The target is a STAS domain-containing protein from Pseudomonas: MSEIHSREEAGRFIAAVQGELNIYSAAQLKDELLAVLGGHQQLDIDLGGVEDFDSSGVQILLMLKREAQRQGRSLTFTQHAPSVREVLDLLNLVAELGDPLVIPLDAAGDRP

The starting binder is a nanobody (VHH): EVQLVESGGGLVQAGGSLRLSCVASGITLSSSVLAWYRQPPGNERDWVATIGRLLIGYADSVKGRFTVSRDNAKNTLYLQMNSLEPEDTATYYCWDHKYNIWGQGTLVTVSS

Predicted complex (target, then binder):
Amino acid sequence: MSEIHSREEAGRFIAAVQGELNIYSAAQLKDELLAVLGGHQQLDIDLGGVEDFDSSGVQILLMLKREAQRQGRSLTFTQHAPSVREVLDLLNLVAELGDPLVIPLDAAGDRP
Amino acid sequence: EVQLVESGGGLVQAGGSLRLSCVASGITLSSSVLAWYRQPPGNERDWVATIGRLLIGYADSVKGRFTVSRDNAKNTLYLQMNSLEPEDTATYYCWDHKYNIWGQGTLVTVSS
Repeated sequence: MSEIHSREEAGRFIAAVQGELNIYSAAQLKDELLAVLGGHQQLDIDLGGVEDFDSSGVQILLMLKREAQRQGRSLTFTQHAPSVREVLDLLNLVAELGDPLVIPLDAAGDRP
Repeated sequence: EVQLVESGGGLVQAGGSLRLSCVASGITLSSSVLAWYRQPPGNERDWVATIGRLLIGYADSVKGRFTVSRDNAKNTLYLQMNSLEPEDTATYYCWDHKYNIWGQGTLVTVSS
């Protein structure tokens, strides 16, 4: 079972994903997260409630990040649940999808 | 022709209630992500509430006072607005993500 709960907190738009983010839920979650992204210039996706996560979930997160970049919108993944962290660690994707984790990038203040 | 039409706006005293409707024609709302936005006089359009199959969300300023819902049989999106405040004065718009269309808006004025 999957749910998305949107809110605004301290001027930031947040979409919290609850439950499954996997092959069975991916298509509907993708469509609805894209809709939230399309409605806001800035979006945090809170992954703290994700209980089950697989490679289809990874593909959704990557696609959302790329689409936000293409549209010139700000997208950040936050509150990574253990299920999410484990998969991202196994696939060596923490730097790509582990916002707001410390990112070992060159000249951090020089990034757009 | 694909169209969204808002109605139910008007003048209401602070503390009062109002229900807005957004009727779709030429499309079916049941599979869409839908949202309410508002534009206060002289200001930018602000997000109010969003509803989808898996998705529900509210801006902090309206949480607990406003309820978004839909009636698929009537192809209609609703916004129930309770405990209205003068700061809720705005033109209210509905938006359908799937077709990326907006209604023409309905004016809500909340007097002291």

The site spans the target's strand residues Ser2 to Glu8 and Phe13, a helical face bearing Gln28, Leu29, Glu32, Ala35, Val36 and Gly39, and the loop residue His40. The nanobody's CDR2 pairs with the strand through backbone hydrogen bonds, while its Val33 in CDR1 and His97 in CDR3 meet the helix. Numbering runs sequentially along each chain and follows no antibody scheme.

Every structure and change in binding described here is a computed prediction, not a laboratory observation. Each mutant carries swaps in the nanobody and is compared with the incumbent, the best design up to that point.

Val33Ile/Leu55Pro is predicted to be very harmful, leaving no reliable bound structure. In the incumbent, Val33 rests against target Glu32 and Ala35, while Leu55 lies against target Ile4 and Val36 and hydrogen-bonds to Glu32 through its backbone. Proline has no amide hydrogen to donate, which may break that bond, although the bulkier Ile33 could also contribute.

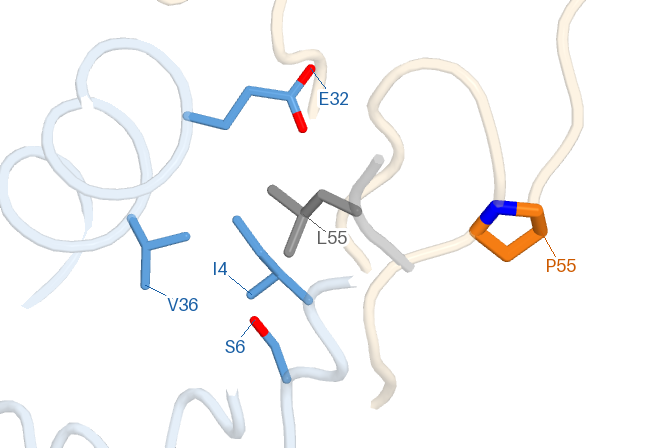
Leu55Pro overlaid on the earlier pose near target Ile4, Glu32 and Val36, with the old side chain gray, the new one orange and target residues blue. These views use one predicted model apiece and draw its polar contacts as dashes; the discussion ignores those that don't recur across predictions.

With Val33Glu/Ile56Met, predicted binding is greatly reduced and the pose is again uncertain. Glu33 would bring a negative charge close to target Glu32, a plausible repulsion. Ile56 pairs through its backbone with target Ile4 and Ser6, and methionine, lacking a β-branch, may favor that extended shape less.

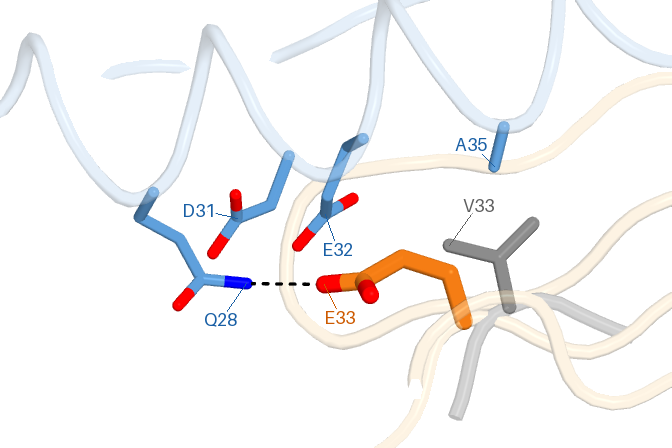
Val33Glu beside target Gln28, Asp31, Glu32 and Ala35.

Thr50Ile/Arg53Ser is a better predicted binder and becomes the incumbent. Thr50 has no lasting contact, whereas Ile50 brushes target Ser6 and Val36. Ser53 gives up the arginine's packing against target Gln28 but keeps the backbone hydrogen bond to Glu32. A long basic side chain thus seems dispensable at 53, and extra nonpolar surface at 50 may help, but their effects cannot be separated.

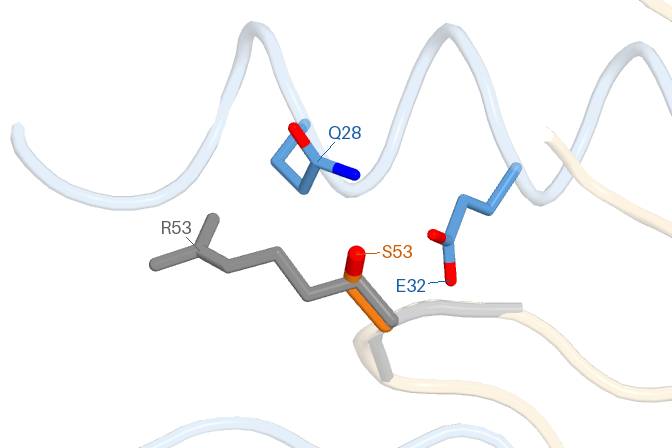
Arg53Ser with target Gln28 and Glu32.

Ile56Thr/His97Tyr makes the modelled interaction stronger, and both swaps are carried forward. His97 reaches only target Ala35; the longer Tyr97 also covers Val36, Gly39 and His40 and hydrogen-bonds to His40. Thr56, still β-branched, preserves the strand pairing. Elsewhere in the binder, Ile50 gains target Phe13, Trp47 trades target His40 for Glu8, and Leu55 loses target Val36. The tyrosine's reach is the likeliest source of the gain, though it is not tested alone.

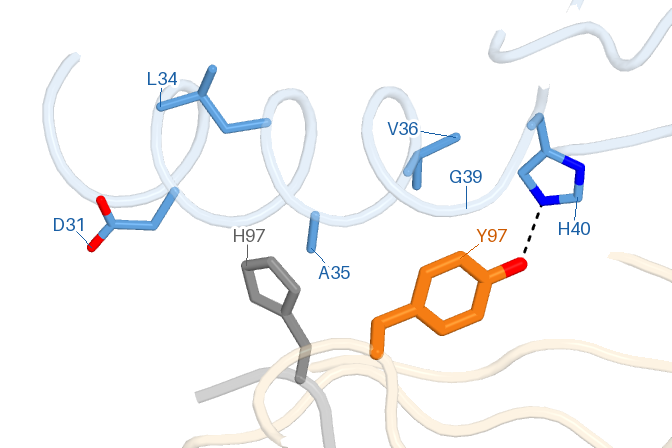
His97Tyr among target Ala35, Val36, Gly39 and His40.

Val33Thr/Leu54Phe is expected to be a much weaker binder. Thr33 keeps target Ala35 but loses Glu32. Leu54 nestles among target Ile4, Gln28, Leu29 and Glu32; the larger Phe54 retains the backbone bonds but exchanges its packing against Glu32 for Ser2, Glu3 and Ser25. Binder Ile50 also loses target Phe13, and Tyr97 loses target Val36. The ring touches more residues, yet may seat the binder less well.

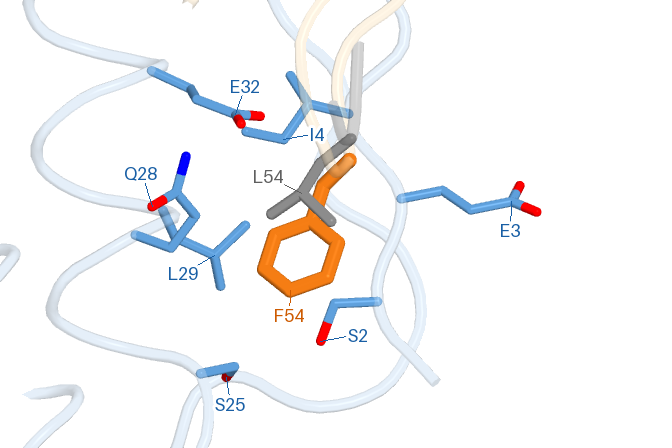
Leu54Phe among target Ser2, Ile4, Ser25, Gln28, Leu29 and Glu32.

For Leu55Phe/Tyr58Arg, predicted binding is sharply reduced, with no dependable pose. Leu55 sits against target Ile4, where a rigid ring may not fit. Tyr58 by now only grazes target Ser6 and Arg7, and an arginine there could meet like charge.

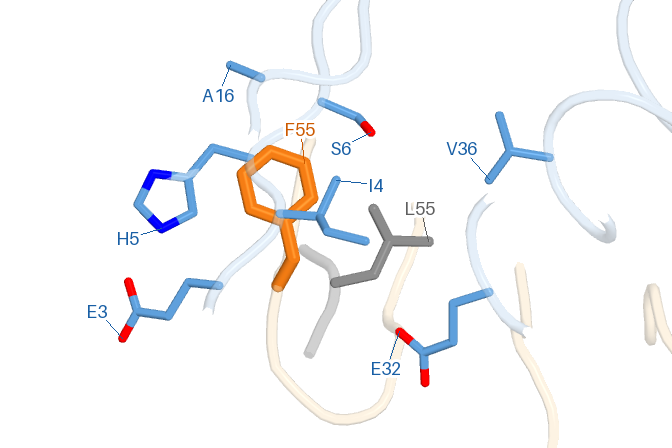
Leu55Phe overlaid on the earlier pose near target Ile4, Ser6, Glu32 and Val36.

Val33His/Gly52His is a far poorer predicted binder whose placement cannot be trusted. Val33 and Gly52 both lie next to target Glu32, the glycine only just in contact. Putting imidazole rings in place of such small residues probably crowds the approach to the helix.

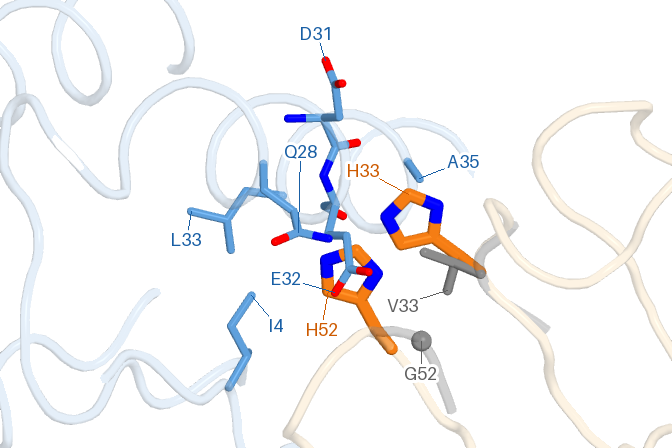
Val33His/Gly52His overlaid on the earlier pose near target Gln28, Glu32 and Ala35.

Gly52Arg/Leu54Asn is predicted to be severely harmful, and no convincing complex forms. Arginine might seem a natural partner for target Glu32, but position 52 may have no room for it. Asn54 meanwhile offers a polar amide to target Ile4 and Leu29, which should prefer leucine's hydrocarbon.

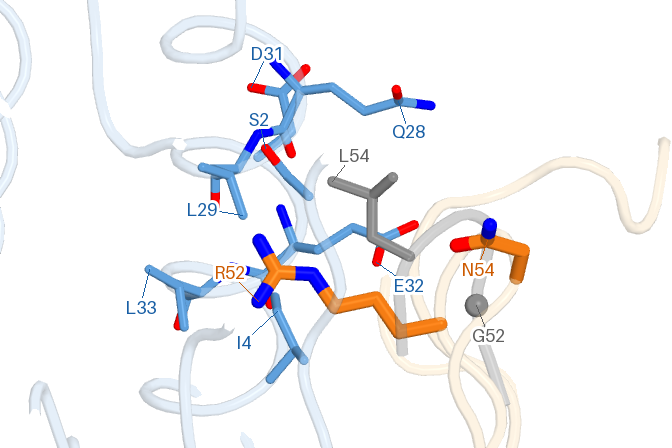
Gly52Arg/Leu54Asn overlaid on the earlier pose near target Ile4, Leu29 and Glu32.

The modelled interaction gets much weaker with Gly52Asn/Trp95Met, and the binding mode is unresolved. Trp95 lies over target Gly39, whose exposed backbone suits a flat ring that methionine cannot imitate. Every replacement of binder Gly52 accompanies a lost pose, suggesting a need for glycine's size or flexibility, though each comes with another swap.

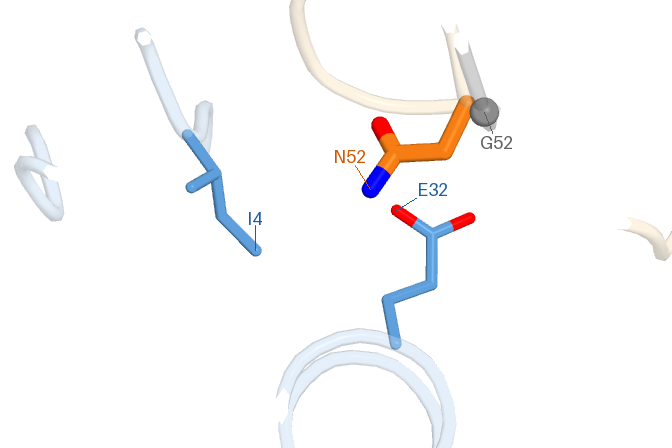
Gly52Asn overlaid on the earlier pose near target Ile4 and Glu32.

Ser53Arg/Gly57Ala is expected to be a far weaker binder. Arg53 keeps the serine's hydrogen bonds to target Gln28 and Glu32 and adds packing against Gln28. Gly57 skims target Ser6, whereas Ala57 meets Phe13. Binder Thr56 loses its backbone bonds to target Ile4 and Ser6, and Trp47 loses target Arg7. Since Arg53 coexists with that pairing in the starting design, the new methyl at 57 is the likelier cause, perhaps by prying the strands apart.

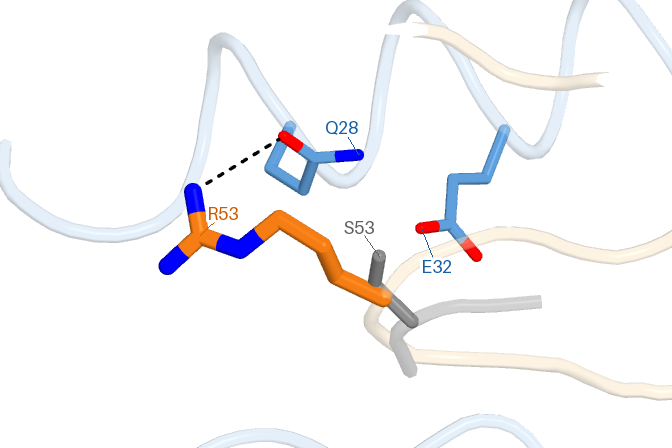
Ser53Arg with target Gln28 and Glu32.

Leu54Lys/Leu55Gly leaves predicted binding greatly reduced and the pose undefined. Both leucines normally cover target Ile4. Lysine brings charge to that nonpolar patch, while glycine removes a side chain and probably loosens the loop that bonds to target Glu32.

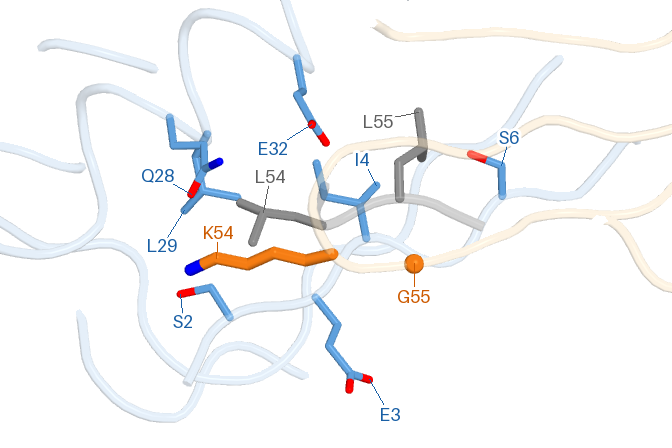
Leu54Lys/Leu55Gly overlaid on the earlier pose near target Ile4, Leu29 and Glu32.

Ile50Arg/Leu54Thr is also a much poorer predicted binder, without a credible pose. Arg50 replaces a nonpolar contact with target Phe13 by a long, charged chain. Thr54 is shorter and more polar than leucine and probably underfills the space by target Ile4 and Leu29.

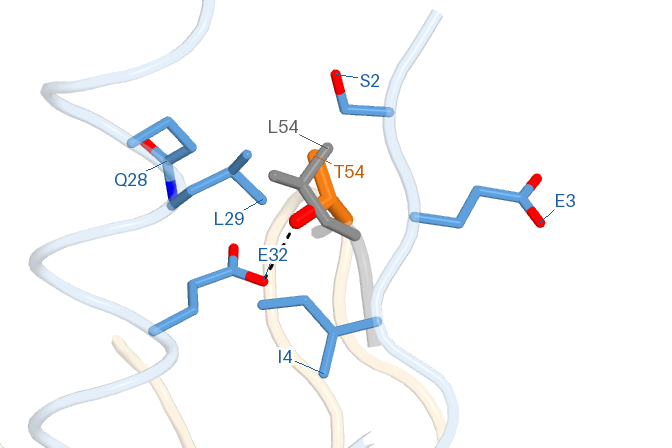
Leu54Thr among target Ile4, Gln28, Leu29 and Glu32.

Leu55Tyr/Gly57Tyr is predicted to be very harmful, and the binder finds no settled position. Large rings replace the leucine beside target Ile4 and the glycine beside target Ser6. They flank binder Thr56, so either could obstruct the close approach its backbone bonds require.

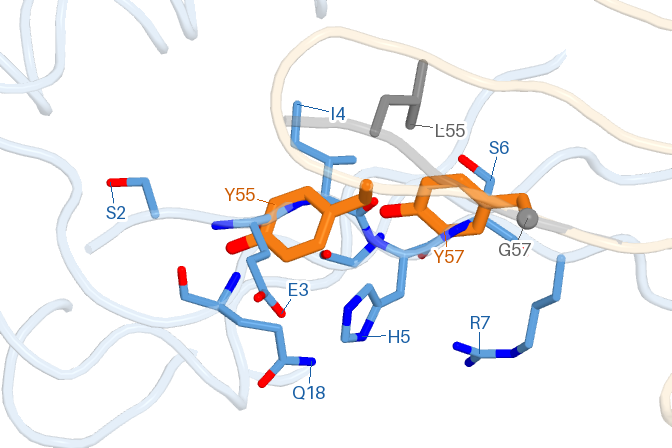
Leu55Tyr/Gly57Tyr overlaid on the earlier pose along target Ser2 to Arg7.

With Ser53Thr/Leu54Phe, the modelled interaction gets weaker. Thr53 preserves the serine's hydrogen bonds and adds contact with target Gln28. Phe54 again gains target Ser2 at the expense of packing against Glu32. Binder Leu55 regains target Val36, but Ile50 loses Phe13 and Tyr97 no longer lies against His40. The loss is smaller than with Val33Thr/Leu54Phe, hinting that Thr33 bears part of that earlier cost.

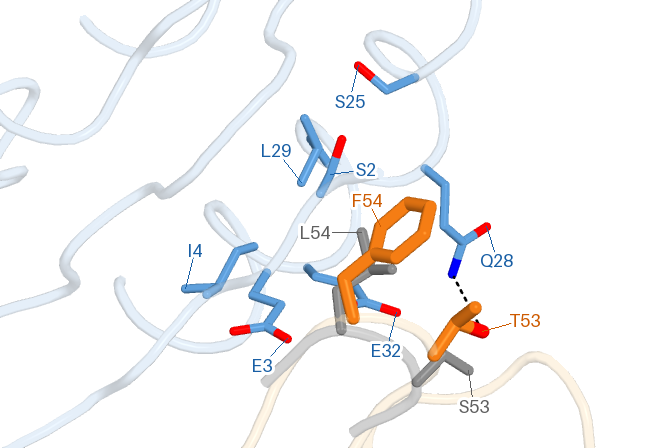
Ser53Thr/Leu54Phe near target Ile4, Gln28, Leu29 and Glu32.

Ile50Gln/Thr56Ser is expected to be a weaker binder. Gln50 keeps target Phe13 and adds a hydrogen bond to Ser6, while Ser56 maintains the strand pairing. The contacts do not explain the decline; the cost of stripping water from an amide, or serine's lower preference for strands, might.

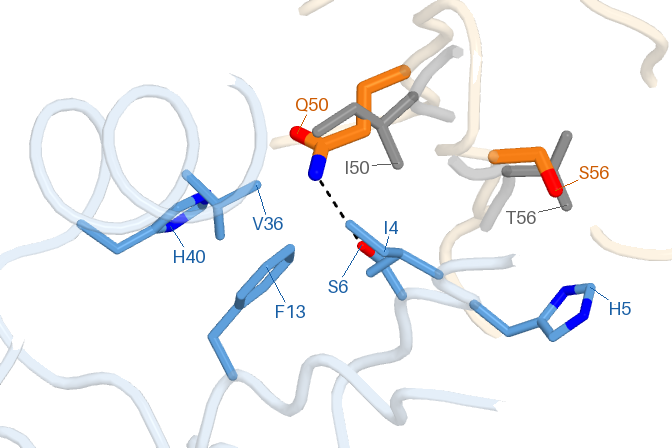
Ile50Gln/Thr56Ser near target Ile4, Ser6, Phe13 and Val36.

Predicted binding is much reduced by Thr56Glu/Tyr97Ile. Glu56 still pairs with target Ile4 and Ser6, but Ile97 reaches only Ala35, giving up Val36, Gly39 and the hydrogen bond to His40. This supports the value of tyrosine's long polar ring, although a cost from the new charge at 56 remains possible.

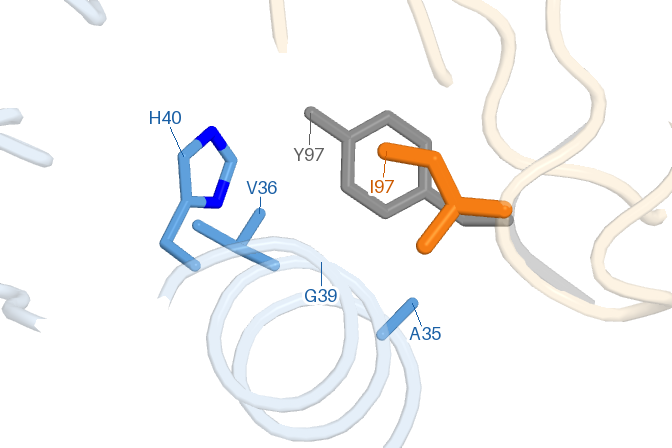
Tyr97Ile with target Ala35, Val36, Gly39 and His40.

Val33Ala/Tyr58Met is a far poorer predicted binder. Ala33 only skims target Glu32 and Ala35, where valine fits closely, and Met58 is as marginal as the tyrosine it replaces. Binder Trp47 shifts from target Arg7 and Glu8 toward His40, and Ile50 from target Phe13 to Ala35. The smaller side chain at 33 may let the binder slip, or Tyr58 may have a supporting role.

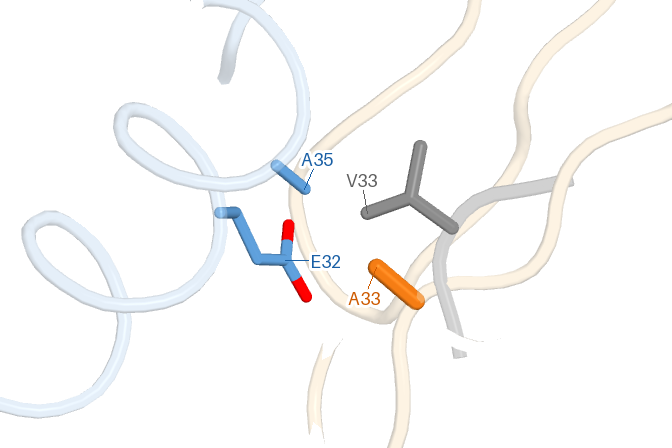
Val33Ala with target Glu32 and Ala35.

Leu54Phe/Tyr97Pro makes the modelled interaction much weaker. Phe54 keeps all the leucine's contacts this time and adds target Ser2, so lost packing against Glu32 cannot be a general explanation for phenylalanine's record. What recurs with every Phe54 mutant is that binder Ile50 parts from target Phe13, suggesting a shifted fit. Pro97 retains only target Ala35, which probably deepens the loss.

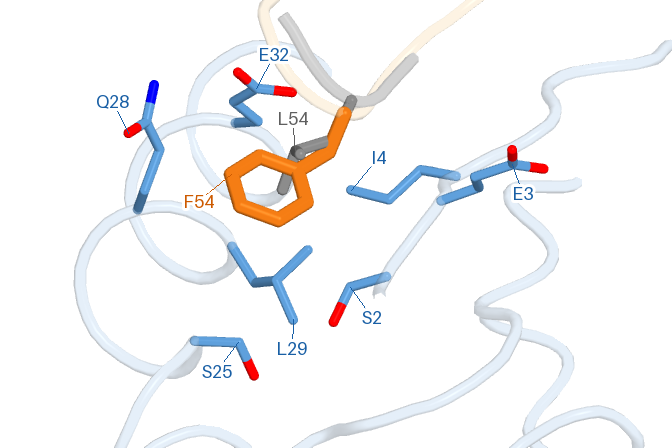
Leu54Phe near target Ser2, Ile4, Gln28, Leu29 and Glu32.

Ser32Ala/Lys98Arg is predicted to be helpful and becomes the incumbent. Neither binder position has a lasting target contact before or after the swaps. Binder Ser53 gains a hydrogen bond to target Glu32, so an indirect adjustment of the loops is possible, but the contacts give no direct explanation.

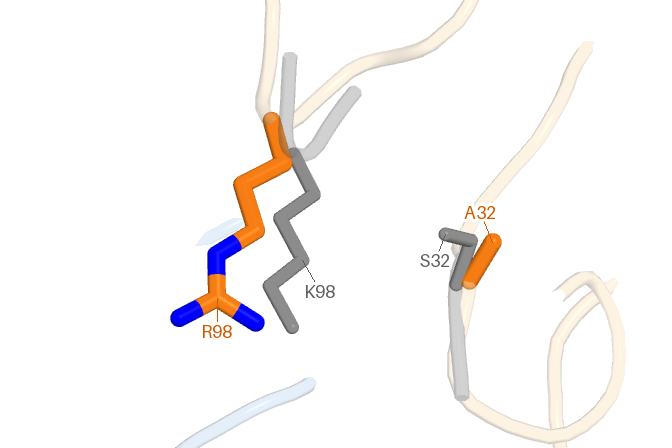
Ser32Ala/Lys98Arg, with no target residue close enough to be drawn.

This mutant is the best design overall, carrying Ser32Ala/Thr50Ile/Arg53Ser/Ile56Thr/His97Tyr/Lys98Arg. It is a far better predicted binder than the start, and its interface is modelled with confidence.

Its sequence is: EVQLVESGGGLVQAGGSLRLSCVASGITLSSAVLAWYRQPPGNERDWVAIIGSLLTGYADSVKGRFTVSRDNAKNTLYLQMNSLEPEDTATYYCWDYRYNIWGQGTLVTVSS

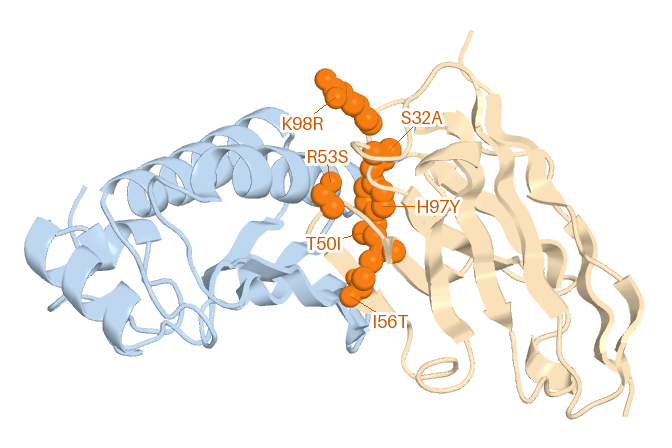
The whole final complex, with the target pale blue, the binder pale orange and side chains that differ from the start as orange spheres.

The predictions favor a binder whose CDR2 backbone pairs with target Ile4 and Ser6 and hydrogen-bonds to target Glu32. Leucines at binder positions 54 and 55 supply the nonpolar core around target Ile4, Leu29 and Val36. Glycines at 52 and 57 appear to allow the close approach, with a small polar serine at 53 and a β-branched threonine at 56. Around this core, the favored binder has a compact Val33 against target Glu32 and Ala35, nonpolar Ile50 and Trp47 against target Phe13, a flat Trp95 over target Gly39, and Tyr97 reaching along the helix to target His40. Ala32 and Arg98 in the binder are favored together, for reasons that remain unclear.

The predictions argue against side chains at binder positions 52 and 57, aromatic or polar replacements for the leucines, glycine or proline at 55, changes to Val33, polar groups at 50 and shorter residues at 97. Because the swaps come in pairs, these preferences are inferences, firmest where different mutants agree. Extra contacts alone are a poor guide: the favored side chains fit their own patch while leaving the strand pairing and the rest of the interface in place.